Mutations in an antibody Fv designed against Death-on-curing protein

The target was Death-on-curing protein from Alphaproteobacteria: MDEPAIQGRPYVNPPLQAVLDLHGELLAEHGGAPGIRDPGALEASLARPYQLIAYGDERLTIFDLGAAVCASVCRNHPFVDGNKRAAFVALGLVLGLNGFELDAAEREAADIILAFAAGTLTEEALRDWVANHAFDIG

The starting Fv, with each chain numbered sequentially, was: VH: QVELVQSGAEVKKPGESLKISCKGSGYSFDFHHTGWVRQAPGKGLEWMGIIFPLVDYIRYSPSFQGQVTISADKSISTAYLQWSSLKASDTAMYYCATARPLRGTLYYWGQGTLVTVSS VL: DIALTQPASVSGSPGQSITISCTGTSSDVGNFRSVSWYQQHPGKAPKLMIYDVTYRASGVSNRFSGSKSGNTASLTISGLQAEDEADYYCSSRHRKTKEYVFGGGTKLTVL

Backbone model:
């Protein structure tokens, strides 16, 4: 199997442990019960970029991958608490490991993720928001 | 308990090399950005650059690009700031600080390393 | 060219409220999507007080609050205490280059 790539560049997926560690830091900061409700769901959500790369077309972008992981964590609810924050962490890691940074206030991002979780925002709209608020950091 | 411990004060002459260190503990060093900030005597704070050790991503302030080298050793959770040839104008306090990947906010700071460069 | 402007000094008496301003010289710096405030006592490292405009860092007193309007961010300290005497720096990101930018700092004196 070839190394995963997107738009001609190697793709670096968030390590499971990075999501766990950063989620735990956010719980300590904002409150909430610790723990994973469904570890299989978390692993499946983090595997989503590999599925998209394997079966996607050449128009696939890092923003598609970030939005997909964010959406999957929101839908699958793998943690006891803080799933929306974990979705935000996973989005940030997909971008940050692959040369992008999100230019949005935490409140703005939380509102968009909440709208997606409530069903008032499509995954395509989430992806478009990511693309309009991410910038290449080299 | 999150802690960043920096190497001790340095007294150097112009033209000498120097490498100072910042060891992080109590958090996942590899999964955080480590930034360097300069404060010249009696002056404000200046951002120098950051490193993301997991992928060896390094970004410099334009003012410091080519002037210093930022690096890290993940095996000992340590970031470095390095000069090949010091100038008197490099006399300053140097801080390391850590940030989450999504946030550019410098949450935890080291105690500082005073570098004095004089003839 | 890239600047965040703060007053050089402000002062207040114990129990008063004071506000420190931080103004960007252009929309590229002053959009304040992510502004942070740092406190620095003499001889000490900076300490994060406020991030993302309004959020207090862990362990920071609710006497500290942040806000923004247009190209100006503000740090407000209510119930001023002697221990609040320090230098205060705002920080934001340049919209285009994504550099971190610090304000010049404000010396707060408590009289």
């Amino acid at each position: 199997m070839d190394e995963p790539a997107i738009q001609g560049r190697p793709y670096v997926n968030p390590p499971l442990q990075a999501v766990l560690d950063l989620h735990g830091e956010l719980l300590a900061e904002h409150g909430g019960a610790p723990g994973i409700r469904d570890p299989g769901a978390l692993e499946a959500s983090l595997a989503r970029p590999y599925q998209l790369i394997a079966y996607g077309d050449e128009r696939l972008t890092i923003f598609d991958l970030g939005a997909a992981v964010c959406a999957s964590v929101c839908r699958n609810h793998p943690f006891v608490d803080g799933n929306k924050r974990a979705a935000f962490v996973a989005l940030g890691l997909v971008l940050g490991l692959n040369g992008f940074e999100l230019d949005a206030a935490e409140r703005e991002a939380a509102d968009i993720i909440l709208a997606f979780a409530a069903g008032t925002l499509t995954e395509e709209a989430l992806r478009d928001w990511v693309a309009n608020h991410a910038f290449d950091i080299g | 308990q999150v802690e960043l411990v920096q190497s001790g004060a340095e007294v150097k002459k112009p033209g000498e090399s120097l490498k100072i260190s910042c060891k992080g503990s109590g958090y996942s060093f590899d999964f955080h950005h480590t930034g360097w900030v300069r404060q010249a005597p009696g002056k404000g704070l200046e951002w120098m650059g950051i490193i993301f050790p997991l992928v060896d991503y390094i970004r410099y302030s334009p003012s410091f690009q080519g002037q210093v080298t930022i690096s890290a050793d993940k095996s000992i959770s340590t970031a470095y700031l390095q000069w090949s040839s010091l100038k008197a104008s490099d006399t300053a306090m140097y801080y390391c600080a850590t940030a989450r990947p999504l946030r550019g906010t410098l949450y935890y700071w080291g105690q500082g390393t005073l570098v004095t460069v004089s003839s | 060219d890239i600047a965040l402007t703060q007053p050089a000094s402000v002062s207040g008496s114990p129990g008063q409220s004071i506000t420190i301003s931080c103004t960007g010289t252009s929309s590229d710096v002053g959009n304040f999507r992510s502004v942070s405030w740092y406190q620095q006592h003499p001889g000490k490292a900076p300490k994060l007080m406020i991030y993302d405009v309004t959020y207090r860092a862990s362990g920071v007193s609710n006497r500290f609050s942040g806000s923004k309007s247009g190209n100006t961010a503000s740090l407000t300290i209510s119930g001023l205490q002697a221990e609040d005497e320090a230098d205060y720096y705002c920080s934001s990101r340049h919209r285009k280059t994504k550099e971190y930018v610090f304000g010049g700092g404000t010396k707060l004196t408590v009289l």

All structures and binding effects here are model predictions, and experiments might show something different.

The first variant, light Y55R, was computed to be strongly unfavorable compared with the starting design. The tyrosine, in CDR-L2, had rested against target E106. An arginine might seem a natural partner for that glutamate, but the mutant could not be placed reliably on the target, so there were no new contacts to explain the result. The starting design was kept.

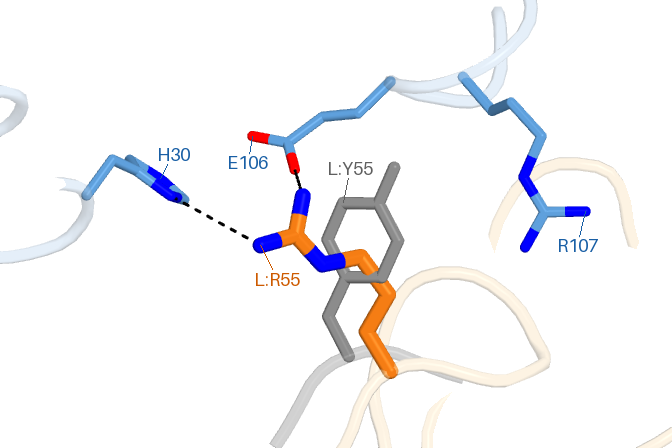
Light Y55R is shown with target H30, E106 and R107, with the old side chain in gray, the new one in orange and target residues in blue. Here and below, any dashes link polar atoms that lie close in one sampled model; the text counts only contacts that most of the models share.

With light R33F + light Y55R, predicted binding was greatly reduced, and the pair was dropped. Light R33 in CDR-L1 had formed a salt bridge with target E108, which phenylalanine cannot do. Again no dependable model of the complex emerged. Because light Y55R had been very damaging alone, the effect of light R33F could not be judged.

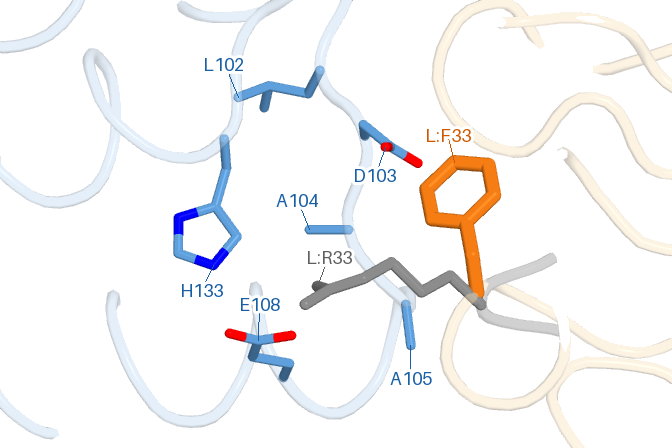
Light R33F is shown with target L102, D103, A104, A105, E108 and H133.

Heavy F31Y + light S34Y was predicted to stabilize the complex and became the best design so far. In CDR-H1, heavy F31 had lain against target Q17 and A18, and the tyrosine kept both contacts while reaching target D21 and L22. In CDR-L1, light S34 had made no steady contact, whereas the tyrosine covered target D103, A104 and A105 and hydrogen bonded to target E108 and the A105 backbone. Nearby, light R33 gained a salt bridge with target D103, and heavy S28 switched its hydrogen bond from target D21 to E25. Tyrosine probably suited these partly polar surfaces by offering both a ring and a hydroxyl, although neither mutation was tested alone.

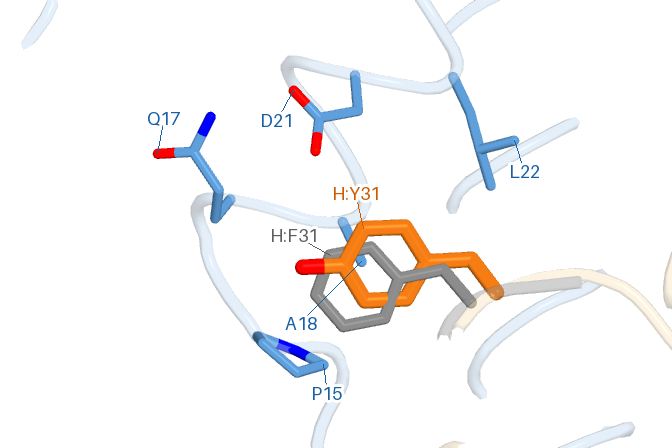
Heavy F31Y is shown with target P15, Q17, A18, D21 and L22.

Adding heavy L54I improved predicted binding, and the mutation was carried forward. The leucine, in CDR-H2, had touched target P15 and L97, while the isoleucine touched only L97. Around it, heavy F52 gained contact with target G96 and heavy V55 with target L97, and heavy Y31 left target Q17 and D21 and met L93. The branched side chain may have let its neighbors settle onto this nonpolar patch, since its own contacts did not explain the gain.

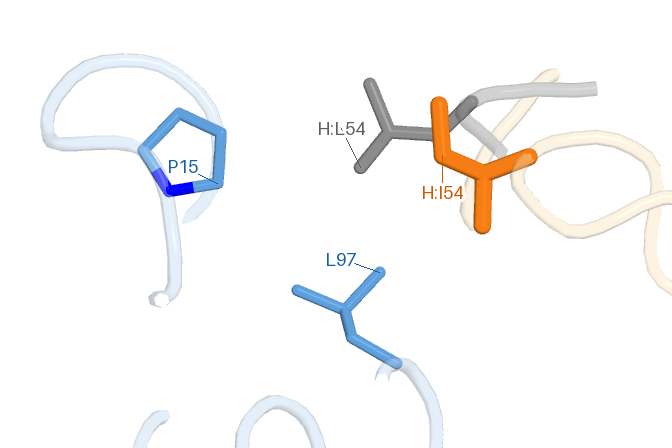
Heavy L54I is shown with target P15 and L97.

Heavy Y107A + light Y51F left predicted binding essentially unchanged and was not adopted. Heavy Y107 in CDR-H3 had only grazed target E29, and the alanine made no lasting contact. Light Y51, a framework residue, had brushed target E29, H30 and E106, and the phenylalanine stayed in marginal contact with E106. Both tyrosines seemed to sit at the rim of the interface, where they contributed little.

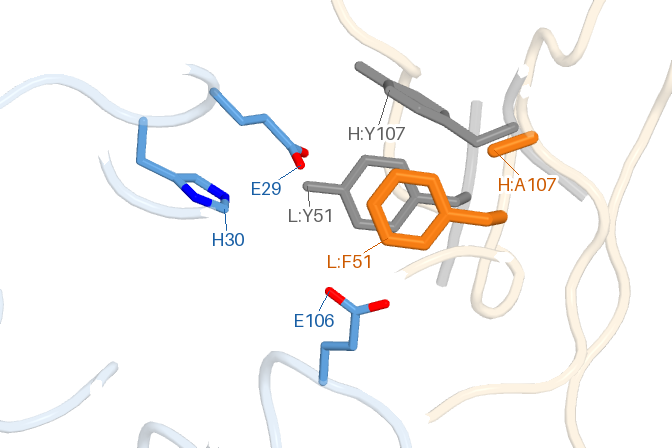
Light Y51F and heavy Y107A are shown with target E29, H30 and E106.

The variant heavy Y57V + light Y51K was predicted to destabilize the complex severely and was discarded. Heavy Y57 in CDR-H2 had leaned on target I137 and hydrogen bonded to its backbone, and the shorter valine did neither. The lysine turned the faint contacts of light Y51 into a salt bridge with target E106, but heavy R100 lost its own salt bridge and packing with that glutamate. Either the missing ring or competition for target E106 could have been responsible.

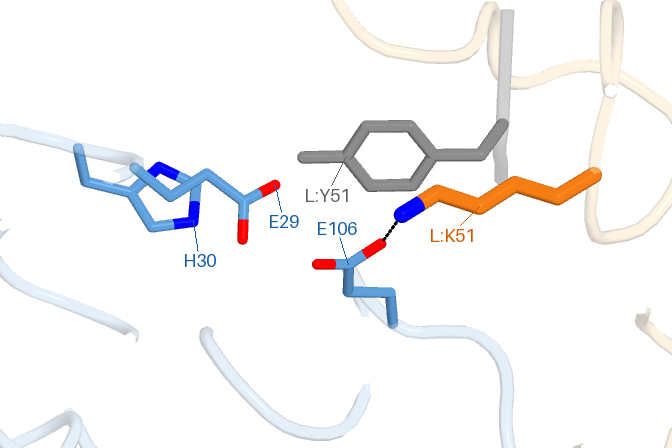
Light Y51K is shown with target E29, H30 and E106.

Heavy L102G + light R33K + light R93K + light T97K was computed to be highly unfavorable, so the best design so far stood. Heavy L102 in CDR-H3 had nestled against target V89, G92 and L93, and glycine gave up that helical surface, only skimming target E101 and L102. Light K33 kept the salt bridge to target E108 but lost the one to D103. In CDR-L3, light K93 preserved the arginine's contacts with target E101 and F135, and light position 97 had no steady contact before or after. Heavy R100 also lost its hold on target E106. Removal of the leucine's hydrophobic packing was a plausible main cause, though it was not isolated.

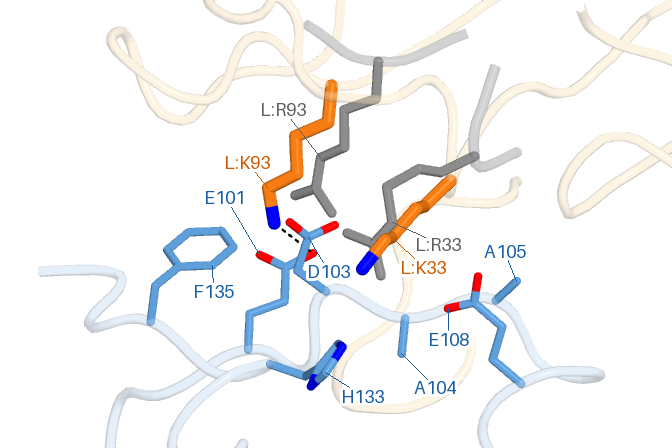
Light R93K and light R33K are shown with target E101, D103, A104, A105, E108, H133 and F135.

For heavy S28Y + light R93Y, predicted binding was sharply reduced, and neither mutation was kept. In CDR-H1, heavy Y28 lay against target D21 and E25, retaining the backbone hydrogen bond to E25 but losing the one made by the serine side chain. Light R93 had paired with target E101 and touched F135, and the tyrosine held neither. The Fv shifted on the target, with heavy R100 leaving target E29 and E106 for E101. This suggested that the added bulk, the lost charge or both had upset the arrangement of salt bridges.

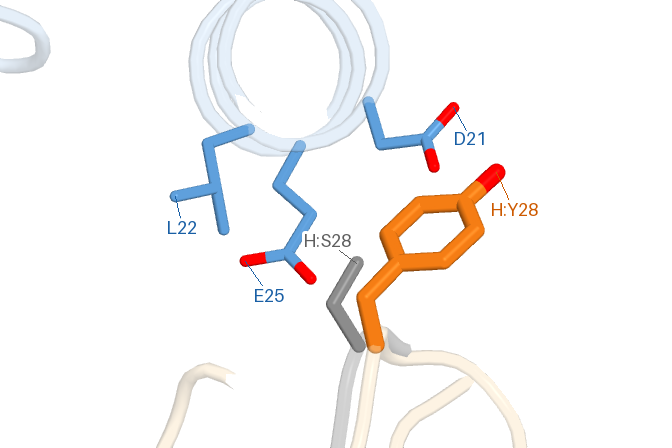
Heavy S28Y is shown with target D21, L22 and E25.

Heavy Y31E + heavy L102T + heavy R103Y + light R33K was predicted to destabilize the complex greatly and was set aside. Heavy Y31 had spanned target P15, A18, L22 and L93, whereas the glutamate kept only A18 and brought its negative charge close to target D21. Heavy T102 still met target V89 and G92 but no longer L93. Heavy Y103 lost the arginine's hydrogen bond to the target A104 backbone and lay against target F88 and E106. Light K33 kept the salt bridge to target E108 but held D103 only by its backbone. Charge repulsion and thinner nonpolar packing were likely contributors, in unknown shares.

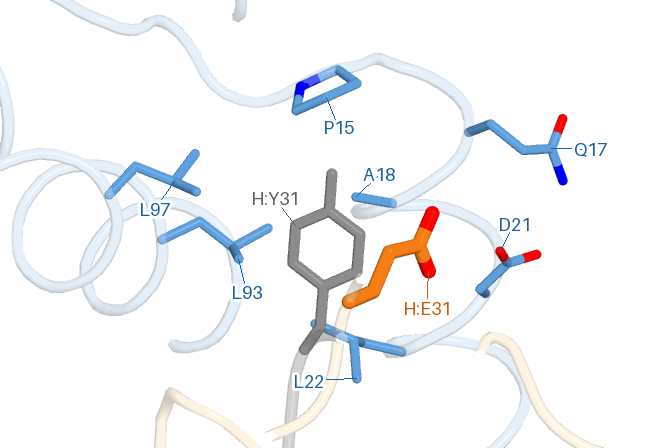
Heavy Y31E is shown with target P15, Q17, A18, D21, L22, L93 and L97.

Heavy V55T + heavy Y57F + light Y55E + light K96R was computed to be favorable and became the best design so far. Heavy T55 stayed against target L97, and heavy F57 stayed against target I137 despite losing the backbone hydrogen bond. Light R96, like the lysine before it, made no steady contact. Light Y55 had by now been resting on target R107, and the glutamate kept that contact and added a salt bridge. This charge pairing was an attractive explanation, and would also fit the poor result with arginine at the same position, but the four mutations were not separated.

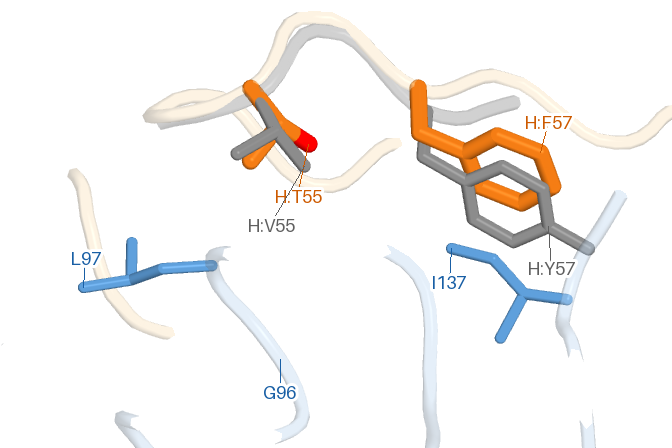
Heavy V55T and heavy Y57F are shown with target G96, L97 and I137.

Predicted binding was about the same after heavy R103G, and the arginine was retained. This CDR-H3 residue had hydrogen bonded to the target A104 backbone and formed a salt bridge with target E106, and glycine lost both. Those contacts apparently added little net stability, perhaps because heavy R100 also paired with target E106.

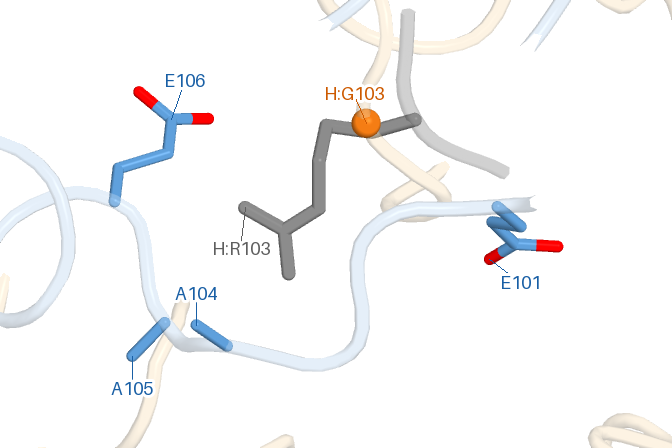
Heavy R103G is shown with target E101, A104, A105 and E106.

Heavy G104N was computed to be roughly neutral and was not carried forward. The glycine in CDR-H3 had scarcely reached target E101, and the asparagine formed a hydrogen bond with it. Heavy R103 gained a hydrogen bond to the target L102 backbone, while light R93 lost a salt bridge to target D103. The gains and the loss may have canceled, and a surface hydrogen bond often does little more than replace one to water.

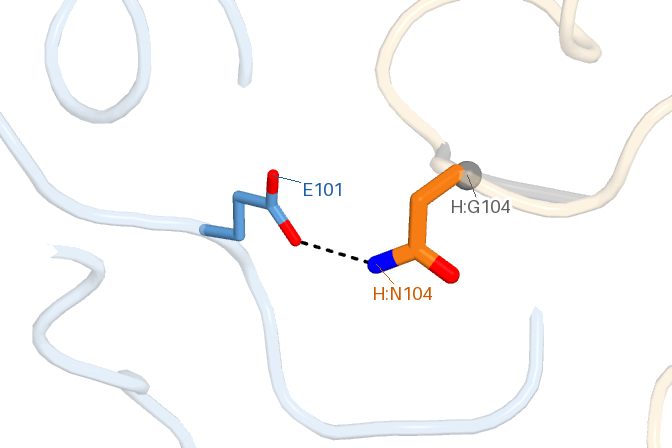
Heavy G104N is shown with target E101.

The single mutation heavy R100A reduced predicted binding and was rejected. From CDR-H3, the arginine had formed salt bridges with both target E29 and E106, and alanine reached neither. Heavy L102 also slipped from target L22 and V89 toward F88. A long, positive side chain therefore seemed useful here, both to link the two acidic residues and possibly to steady the loop.

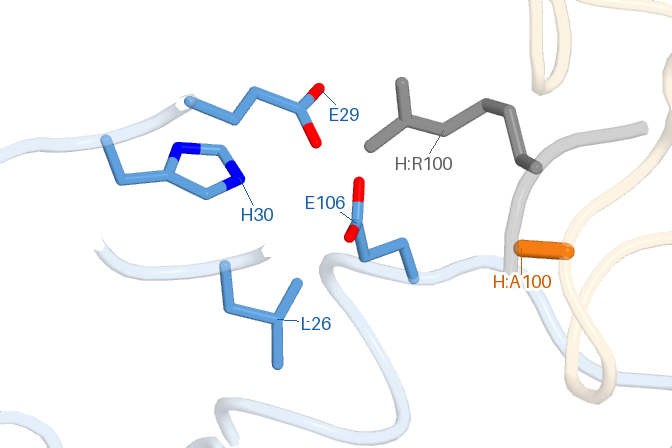
Heavy R100A is shown with target L26, E29, H30 and E106.

With heavy Y107K + light T97K, predicted binding showed no clear change, and the best design so far was kept. Heavy K107 replaced a glancing contact with target E29 by a salt bridge, light K97 found no steady partner, and light Y34 lost its hydrogen bond to target E108. Since heavy R100 already paired with target E29, a second positive charge there may have had little to add.

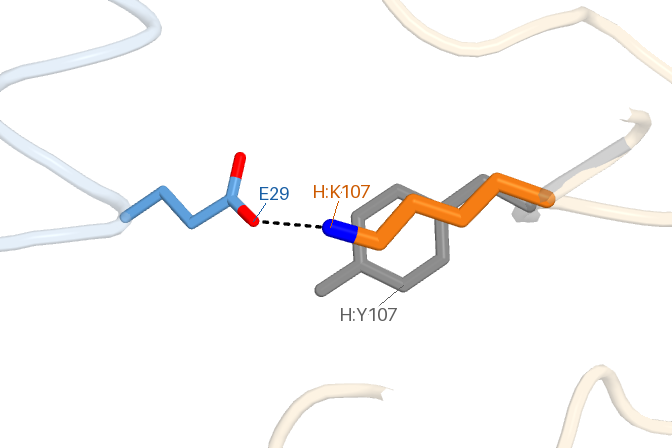
Heavy Y107K is shown with target E29.

The best design overall carried heavy F31Y + L54I + V55T + Y57F and light S34Y + Y55E + K96R. Its predicted binding was greatly improved over the start, and its interface was modelled with confidence. Its sequence was: VH: QVELVQSGAEVKKPGESLKISCKGSGYSFDYHHTGWVRQAPGKGLEWMGIIFPITDFIRYSPSFQGQVTISADKSISTAYLQWSSLKASDTAMYYCATARPLRGTLYYWGQGTLVTVSS VL: DIALTQPASVSGSPGQSITISCTGTSSDVGNFRYVSWYQQHPGKAPKLMIYDVTERASGVSNRFSGSKSGNTASLTISGLQAEDEADYYCSSRHRRTKEYVFGGGTKLTVL

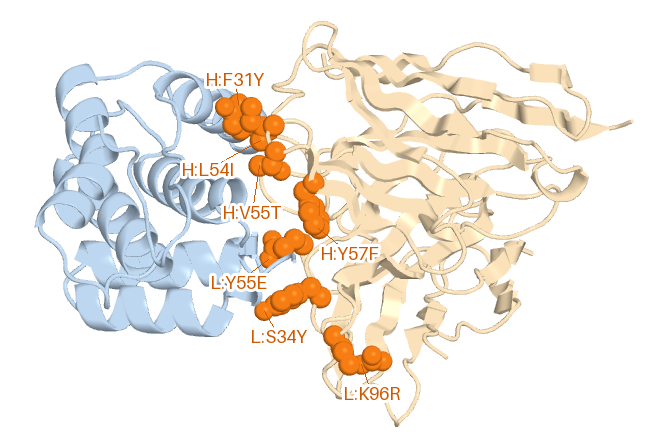
The whole final complex is shown with the target in pale blue, the binder in pale orange and the side chains that differ from the start as orange spheres.

Taken together, the predictions favored nonpolar packing on the target's helices, flanked by matched charges. On the heavy chain, that meant a tyrosine at 31 against target P15, A18, L22 and L93, a leucine at 102 against target L22, V89, G92 and L93, and isoleucine over leucine at 54 beside target L97. They also favored an aromatic ring at heavy 57 against target I137, with its hydroxyl apparently dispensable, and an arginine at heavy 100 between target E29 and E106. On the light chain, the preferred design had a tyrosine at 34 over the target D103 to A105 loop, arginines at 33 and 93 near target D103, and a glutamate at 55 facing target R107. Of these choices, only those at heavy 54 and 100 were supported by single mutations, and the rest were inferred from combinations.

The predictions argued against arginine at light 55 and, less directly, against an acidic residue at heavy 31, smaller side chains at heavy 57 and 102, and changes that drew heavy R100 away from its partners. Extra polar contacts from heavy 104 and 107 brought no clear predicted benefit.